Side-chain edits in a minibinder against a cupin domain protein

A glutamate in a loop of the target, a cupin domain-containing protein from Actinomycetota, sits where the first and third helices of a 93-residue minibinder both reach its surface. All structures and binding effects described here are computed, and none is measured.

Target sequence: MKMFVRRHFLIATFVLVSIAGCANESSTAPAVSSQNLLDKVDYTILGDKFSYPATDSPQITSAVITIPAGKETGWHLHEAPLYAYILEGVLEVTYKKVDGTEITNTYNSGEAIMEALQIEHNGKNNTKSDVKILVVSIGSPDLQNTVKLP

Starting binder: NEADKAKAYRENFERAERLLSLLRRDAAKLPEYGYDEPRADWERLRRELQALKAEGKSTPENREAVRKLLIEIYATYSKYRKLLQELRRKQRQ

The predicted pose of the binder on its target:
Amino acid sequence: MKMFVRRHFLIATFVLVSIAGCANESSTAPAVSSQNLLDKVDYTILGDKFSYPATDSPQITSAVITIPAGKETGWHLHEAPLYAYILEGVLEVTYKKVDGTEITNTYNSGEAIMEALQIEHNGKNNTKSDVKILVVSIGSPDLQNTVKLP
Amino acid sequence: NEADKAKAYRENFERAERLLSLLRRDAAKLPEYGYDEPRADWERLRRELQALKAEGKSTPENREAVRKLLIEIYATYSKYRKLLQELRRKQRQ
Repeated sequence: MKMFVRRHFLIATFVLVSIAGCANESSTAPAVSSQNLLDKVDYTILGDKFSYPATDSPQITSAVITIPAGKETGWHLHEAPLYAYILEGVLEVTYKKVDGTEITNTYNSGEAIMEALQIEHNGKNNTKSDVKILVVSIGSPDLQNTVKLP
Repeated sequence: NEADKAKAYRENFERAERLLSLLRRDAAKLPEYGYDEPRADWERLRRELQALKAEGKSTPENREAVRKLLIEIYATYSKYRKLLQELRRKQRQ
């Protein structure tokens, strides 16, 4: 078994590729690490439970949205679940709930959310630099990812 | 100011019309699952919105009336949107 044994070591090559692929190589650094942004979430940022679309025909759409200083998305809603990660900047989002109440949340760079589903909202950049957002719509043919409202 | 209120009044009609279009889409599908009520709701809400549009003026009374109708349209859309997705999920199971 062990001709290799003394070296085993190397095995290395594939093992090393797995481990080394992450590489902050300091004297105390771990090899591969992760930090959850969301973990097994089944509710939106407003606390409403959601489900994946009921489809055999998934339609993933992903984009980076840039909102320049002082600009806004405009009022809209999503019929498809939407994951958003704030790549850059500070985003303020105001929600108009179906009972007419309004809620305003602020999302900072490095935060991930499951956006409100079927709830009208507007994202504003009230800062002096760009906001950039990675969005992923978890769609199907019978859902509109985004419905613009006036 | 009154100009902002008049703008919001007009925008609320456009918003209501957009939500009614989405409700019509879902109400057309729900009879396949034995639900005919959604089409009757769509027809009633459409007629009520058209009656408010015929008033035409951004008075305080008219602004409140269209806002209340918009809330009802929104809630009805949300209800039937959720119902249709639930029924499709059960069908696929």

That glutamate is the target's E79. Each mutant is made from the best design so far, initially the starting binder, and is compared with it.

R15Y replaces a helix 1 arginine that forms a salt bridge with target E120, lies against P150 and hydrogen-bonds to its backbone, close to the like-charged K96. Carrying R15Y, the binder is predicted to attach much less firmly. No reliable placement emerges, probably because tyrosine cannot supply the charge that pairs with E120.

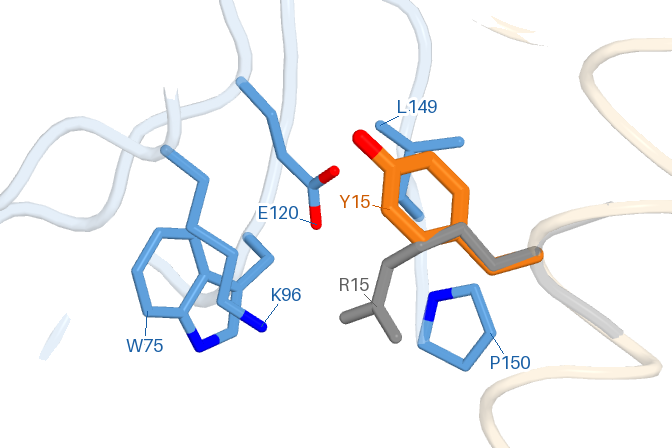
R15Y overlaid on the earlier pose, with the old side chain gray, the new one orange and target residues including K96, E120 and P150 blue. The close-ups each come from a single predicted structure, whose polar contacts are dashed; the description keeps to bonds found in a majority of the models.

R15L puts leucine in place of the same arginine beside target E120 and P150. The edit produces a predicted loss in binding. The mutant's position is uncertain, but leucine may preserve some nonpolar contact while giving up the salt bridge.

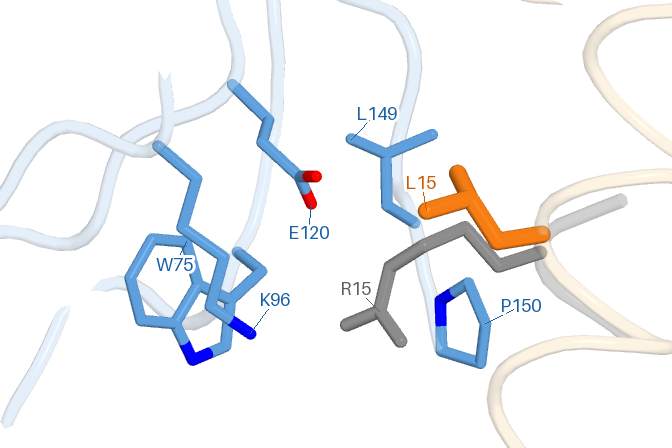
R15L with target W75, K96, E120, L149 and P150.

R25H changes the helix 1 arginine that pairs with target E79. The modelled complex is likely much looser than with the best design so far. Its geometry is unresolved; histidine, shorter and mostly neutral, is presumably a poor partner for the carboxylate.

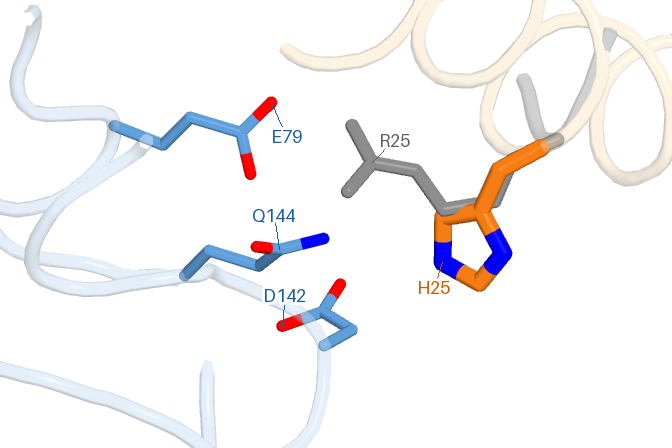
R25H overlaid on the earlier pose, with target E79, D142 and Q144.

R81L removes a helix 3 arginine that also pairs with target E79, rests against Q118 and hydrogen-bonds to the D142 backbone. The computed outcome is a large loss of binding. The binder finds no dependable position, plausibly because leucine can make neither the salt bridge nor the hydrogen bond.

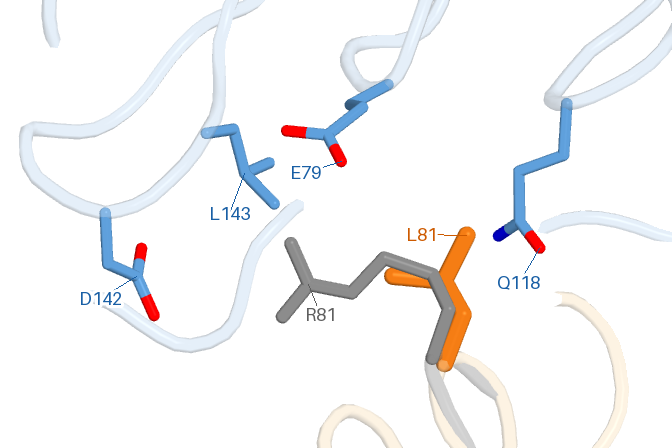
R81L overlaid on the earlier pose, with target E79, Q118, D142 and L143.

Y74L replaces a helix 3 tyrosine that nestles against target V98, I119 and E120 and hydrogen-bonds to the backbones of Q118 and E120. Predicted binding after the edit is reduced. The new contacts cannot be assigned, but leucine likely falls short because it lacks both the broad ring and the hydroxyl.

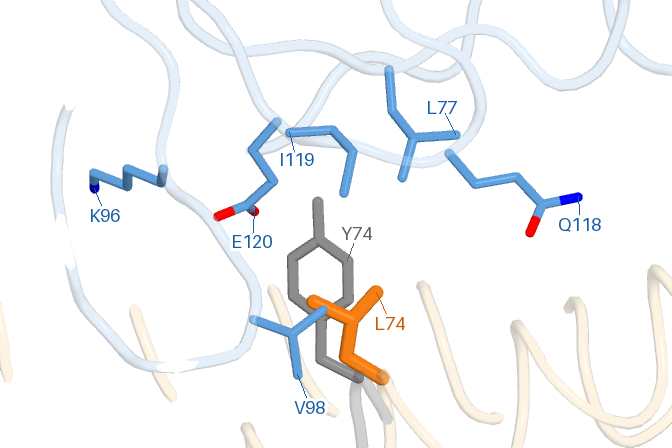
Y74L with target residues including V98, Q118, I119 and E120.

L22A trims the helix 1 leucine that touches target V147. With alanine there, the binder is expected to hold the target less firmly. No clear arrangement results, and a methyl group may simply be too small to reach the target.

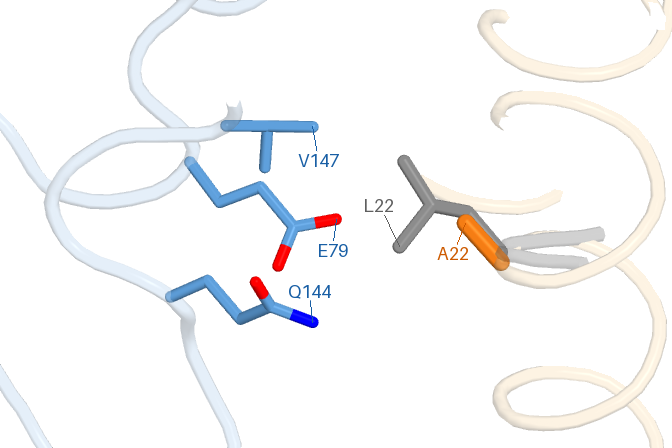
L22A overlaid on the earlier pose, with target E79, Q144 and V147.

R15N exchanges the arginine facing target E120 and P150 for a short amide. Introduced into the best design so far, it produces a large predicted loss, with no trustworthy placement. Tyrosine, leucine and asparagine all lack arginine's combination of reach and positive charge, which suggests that this position depends on it.

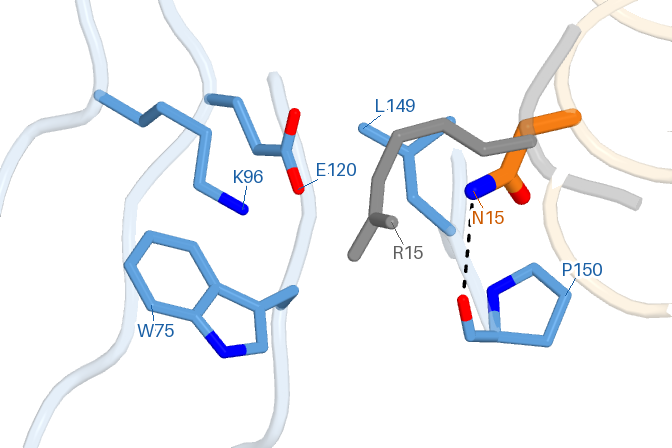
R15N with target W75, K96, E120, L149 and P150.

L22R puts a long, charged side chain where leucine meets target V147. The modelled complex is likely about as tight as before, and the edit is not kept. The binder sits differently, with R22 only grazing target D142, so the tie does not show that arginine can do leucine's job at V147.

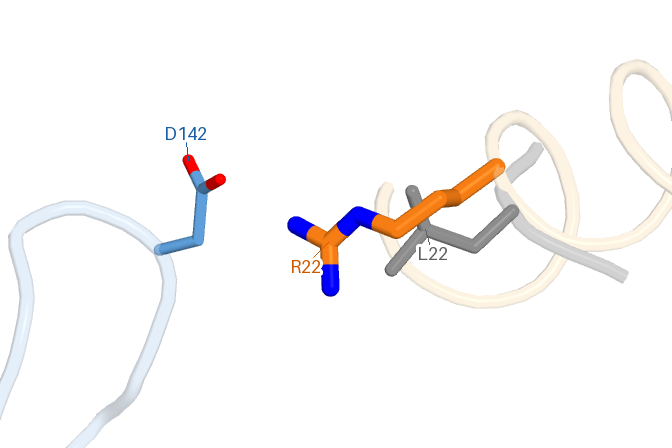
L22R with target D142, the old binder overlaid on the new pose.

R25M swaps the arginine paired with target E79 for a flexible, uncharged chain. The computed outcome is a large loss of binding, and the mutant cannot be placed with any certainty. As with histidine, the missing salt bridge is the likely cause.

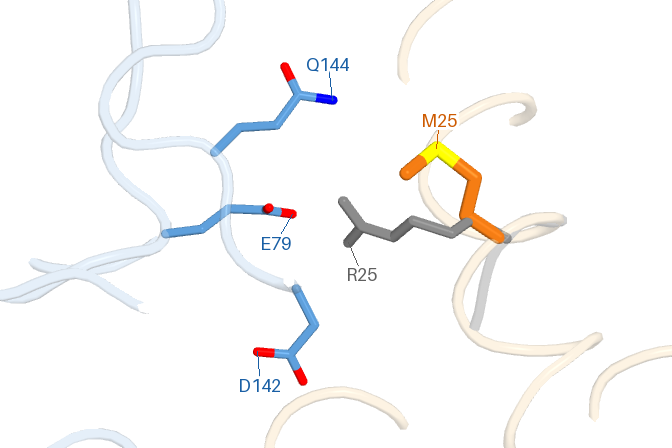
R25M overlaid on the earlier pose, with target E79, D142 and Q144.

R67L alters a helix 3 arginine that has no lasting contact with the target. Binding after R67L is predicted to be reduced. The mutant has no well-defined position, and the contacts do not explain the loss.

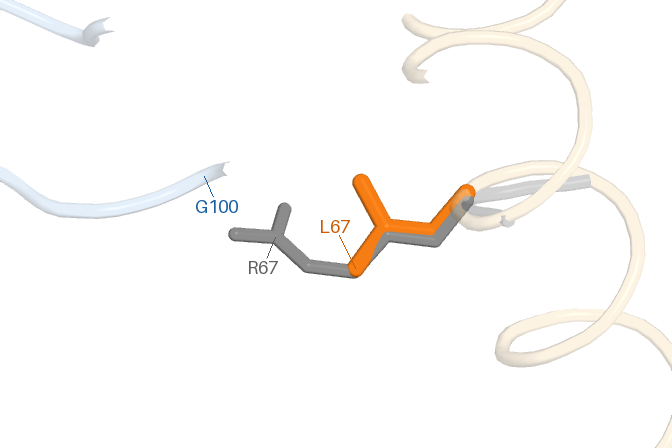
R67L overlaid on the earlier pose, with target G100.

E14R reverses the charge of a helix 1 residue lying against target P150. Carrying E14R, the binder is expected to attach about as firmly, so the glutamate stays. Arginine touches P150 too, suggesting that this contact uses the side chain's carbon stem and cares little about charge.

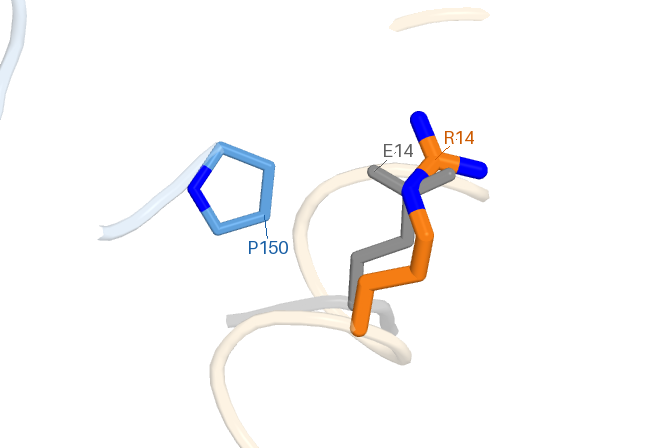
E14R with target P150.

S78I enlarges a helix 3 serine that only brushes target Q118. The edit produces a large predicted gain in binding and is carried forward. I78 lightly touches target V98, Q118 and I119; meanwhile binder Y74 stops resting on target E120, and binder D26 comes near the like-charged E79. A branched nonpolar side chain may suit the V98 and I119 patch and support the helix better than serine, though such light contacts do not fully explain the size of the gain.

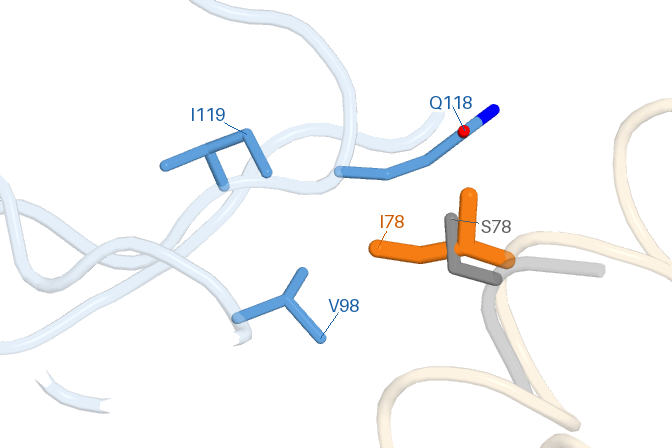
S78I with target V98, Q118 and I119.

R88E, made on the S78I design, reverses the charge of a helix 3 arginine that touches target D142 and forms a salt bridge with it. The modelled complex is likely tighter, and the edit is kept. E88 now sits near a like charge, which alone should be unfavorable. However, binder K29 takes up a salt bridge with D142, binder R25 hydrogen-bonds to its backbone, and binder I78 settles against target Q118, while binder R92 loses its hydrogen bond to the target's T55 backbone. The gain may come from D142 passing from helix 3 to helix 1.

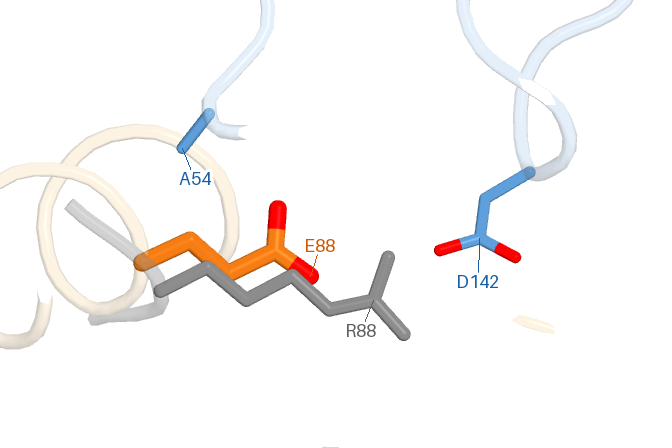
R88E with target A54 and D142.

Y77H replaces a helix 3 tyrosine that hydrogen-bonds to target E79 and leans on Q118. Predicted binding after this edit is greatly reduced. No dependable arrangement is found; the shorter histidine probably cannot reach E79 as the tyrosine hydroxyl does.

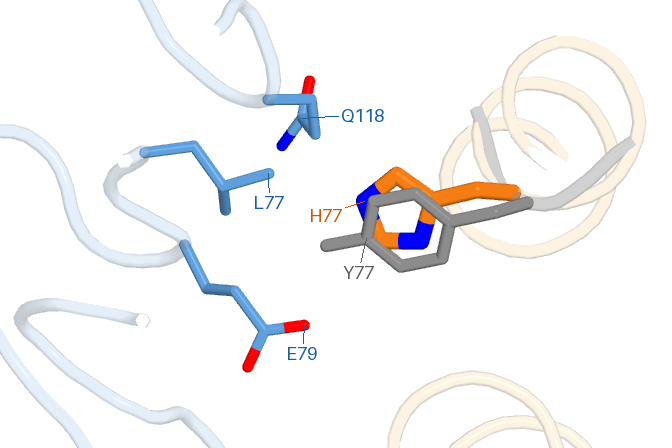
Y77H overlaid on the earlier pose, with target L77, E79 and Q118.

R18I changes a helix 1 arginine that lies across target V147 and L149. Carrying R18I, the binder is predicted to attach more firmly, and the edit joins S78I and R88E. I18 keeps only the L149 contact. A likely reason for the gain is that isoleucine covers this nonpolar surface without bringing an unpaired charge to it.

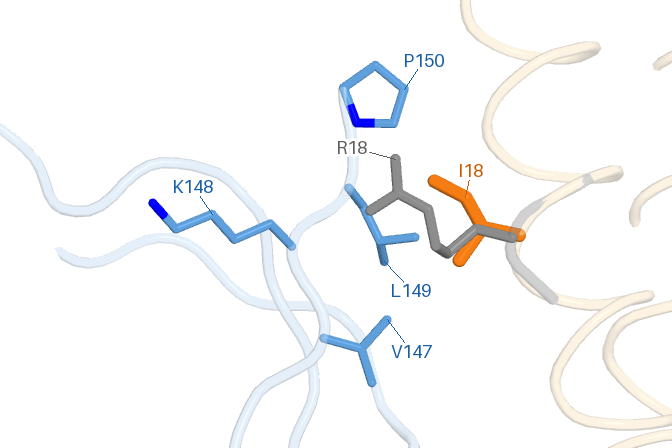
R18I with target V147, K148, L149 and P150.

R81Y replaces a helix 3 arginine that, in the best design so far, only rests against target Q118. The computed outcome is no real change in binding, and arginine stays. Y81 keeps the Q118 contact, adds target L143 and hydrogen-bonds to the E79 backbone, while binder Q85 shifts its hydrogen bond from the backbone of target S51 to that of A54. A large side chain with a polar tip may be enough here, although leucine was tried only in the starting design, where R81 still paired with E79.

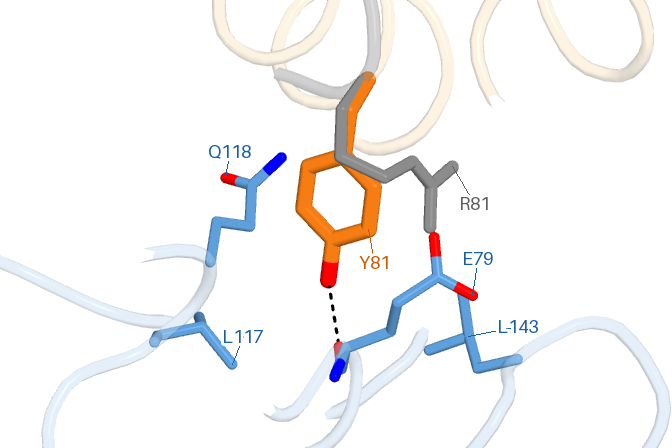
R81Y with target E79, L117, Q118 and L143.

The best design overall carries R18I, S78I and R88E. It is predicted to bind far better than the start, with a confidently modelled interface.

Final binder: NEADKAKAYRENFERAEILLSLLRRDAAKLPEYGYDEPRADWERLRRELQALKAEGKSTPENREAVRKLLIEIYATYIKYRKLLQELERKQRQ

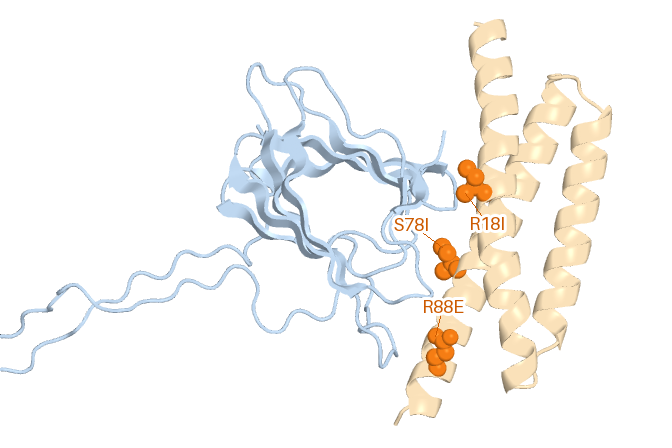
The whole final complex, with the target pale blue, the binder pale orange and the side chains that differ from the start as orange spheres.

The predictions favor a binder that meets target E79 with arginine at position 25 and tyrosine at 77, and target E120 with arginine at 15. They favor tyrosine at binder position 74, hydrogen-bonded to the target backbone at Q118 and E120. Around these polar contacts they favor nonpolar side chains: isoleucine at 78 by target Q118, isoleucine at 18 on L149 and leucine at 22 on V147. Glutamate at 88 is preferred to arginine, apparently because binder K29 and R25 can then engage target D142. Position 14 accepts either glutamate or arginine, and 81 takes arginine or, in the final design, tyrosine. The changes to avoid are uncharged replacements at 15 and 25, smaller side chains at 22, 74 and 77, and, judging from the starting design, leucine at 67 or 81.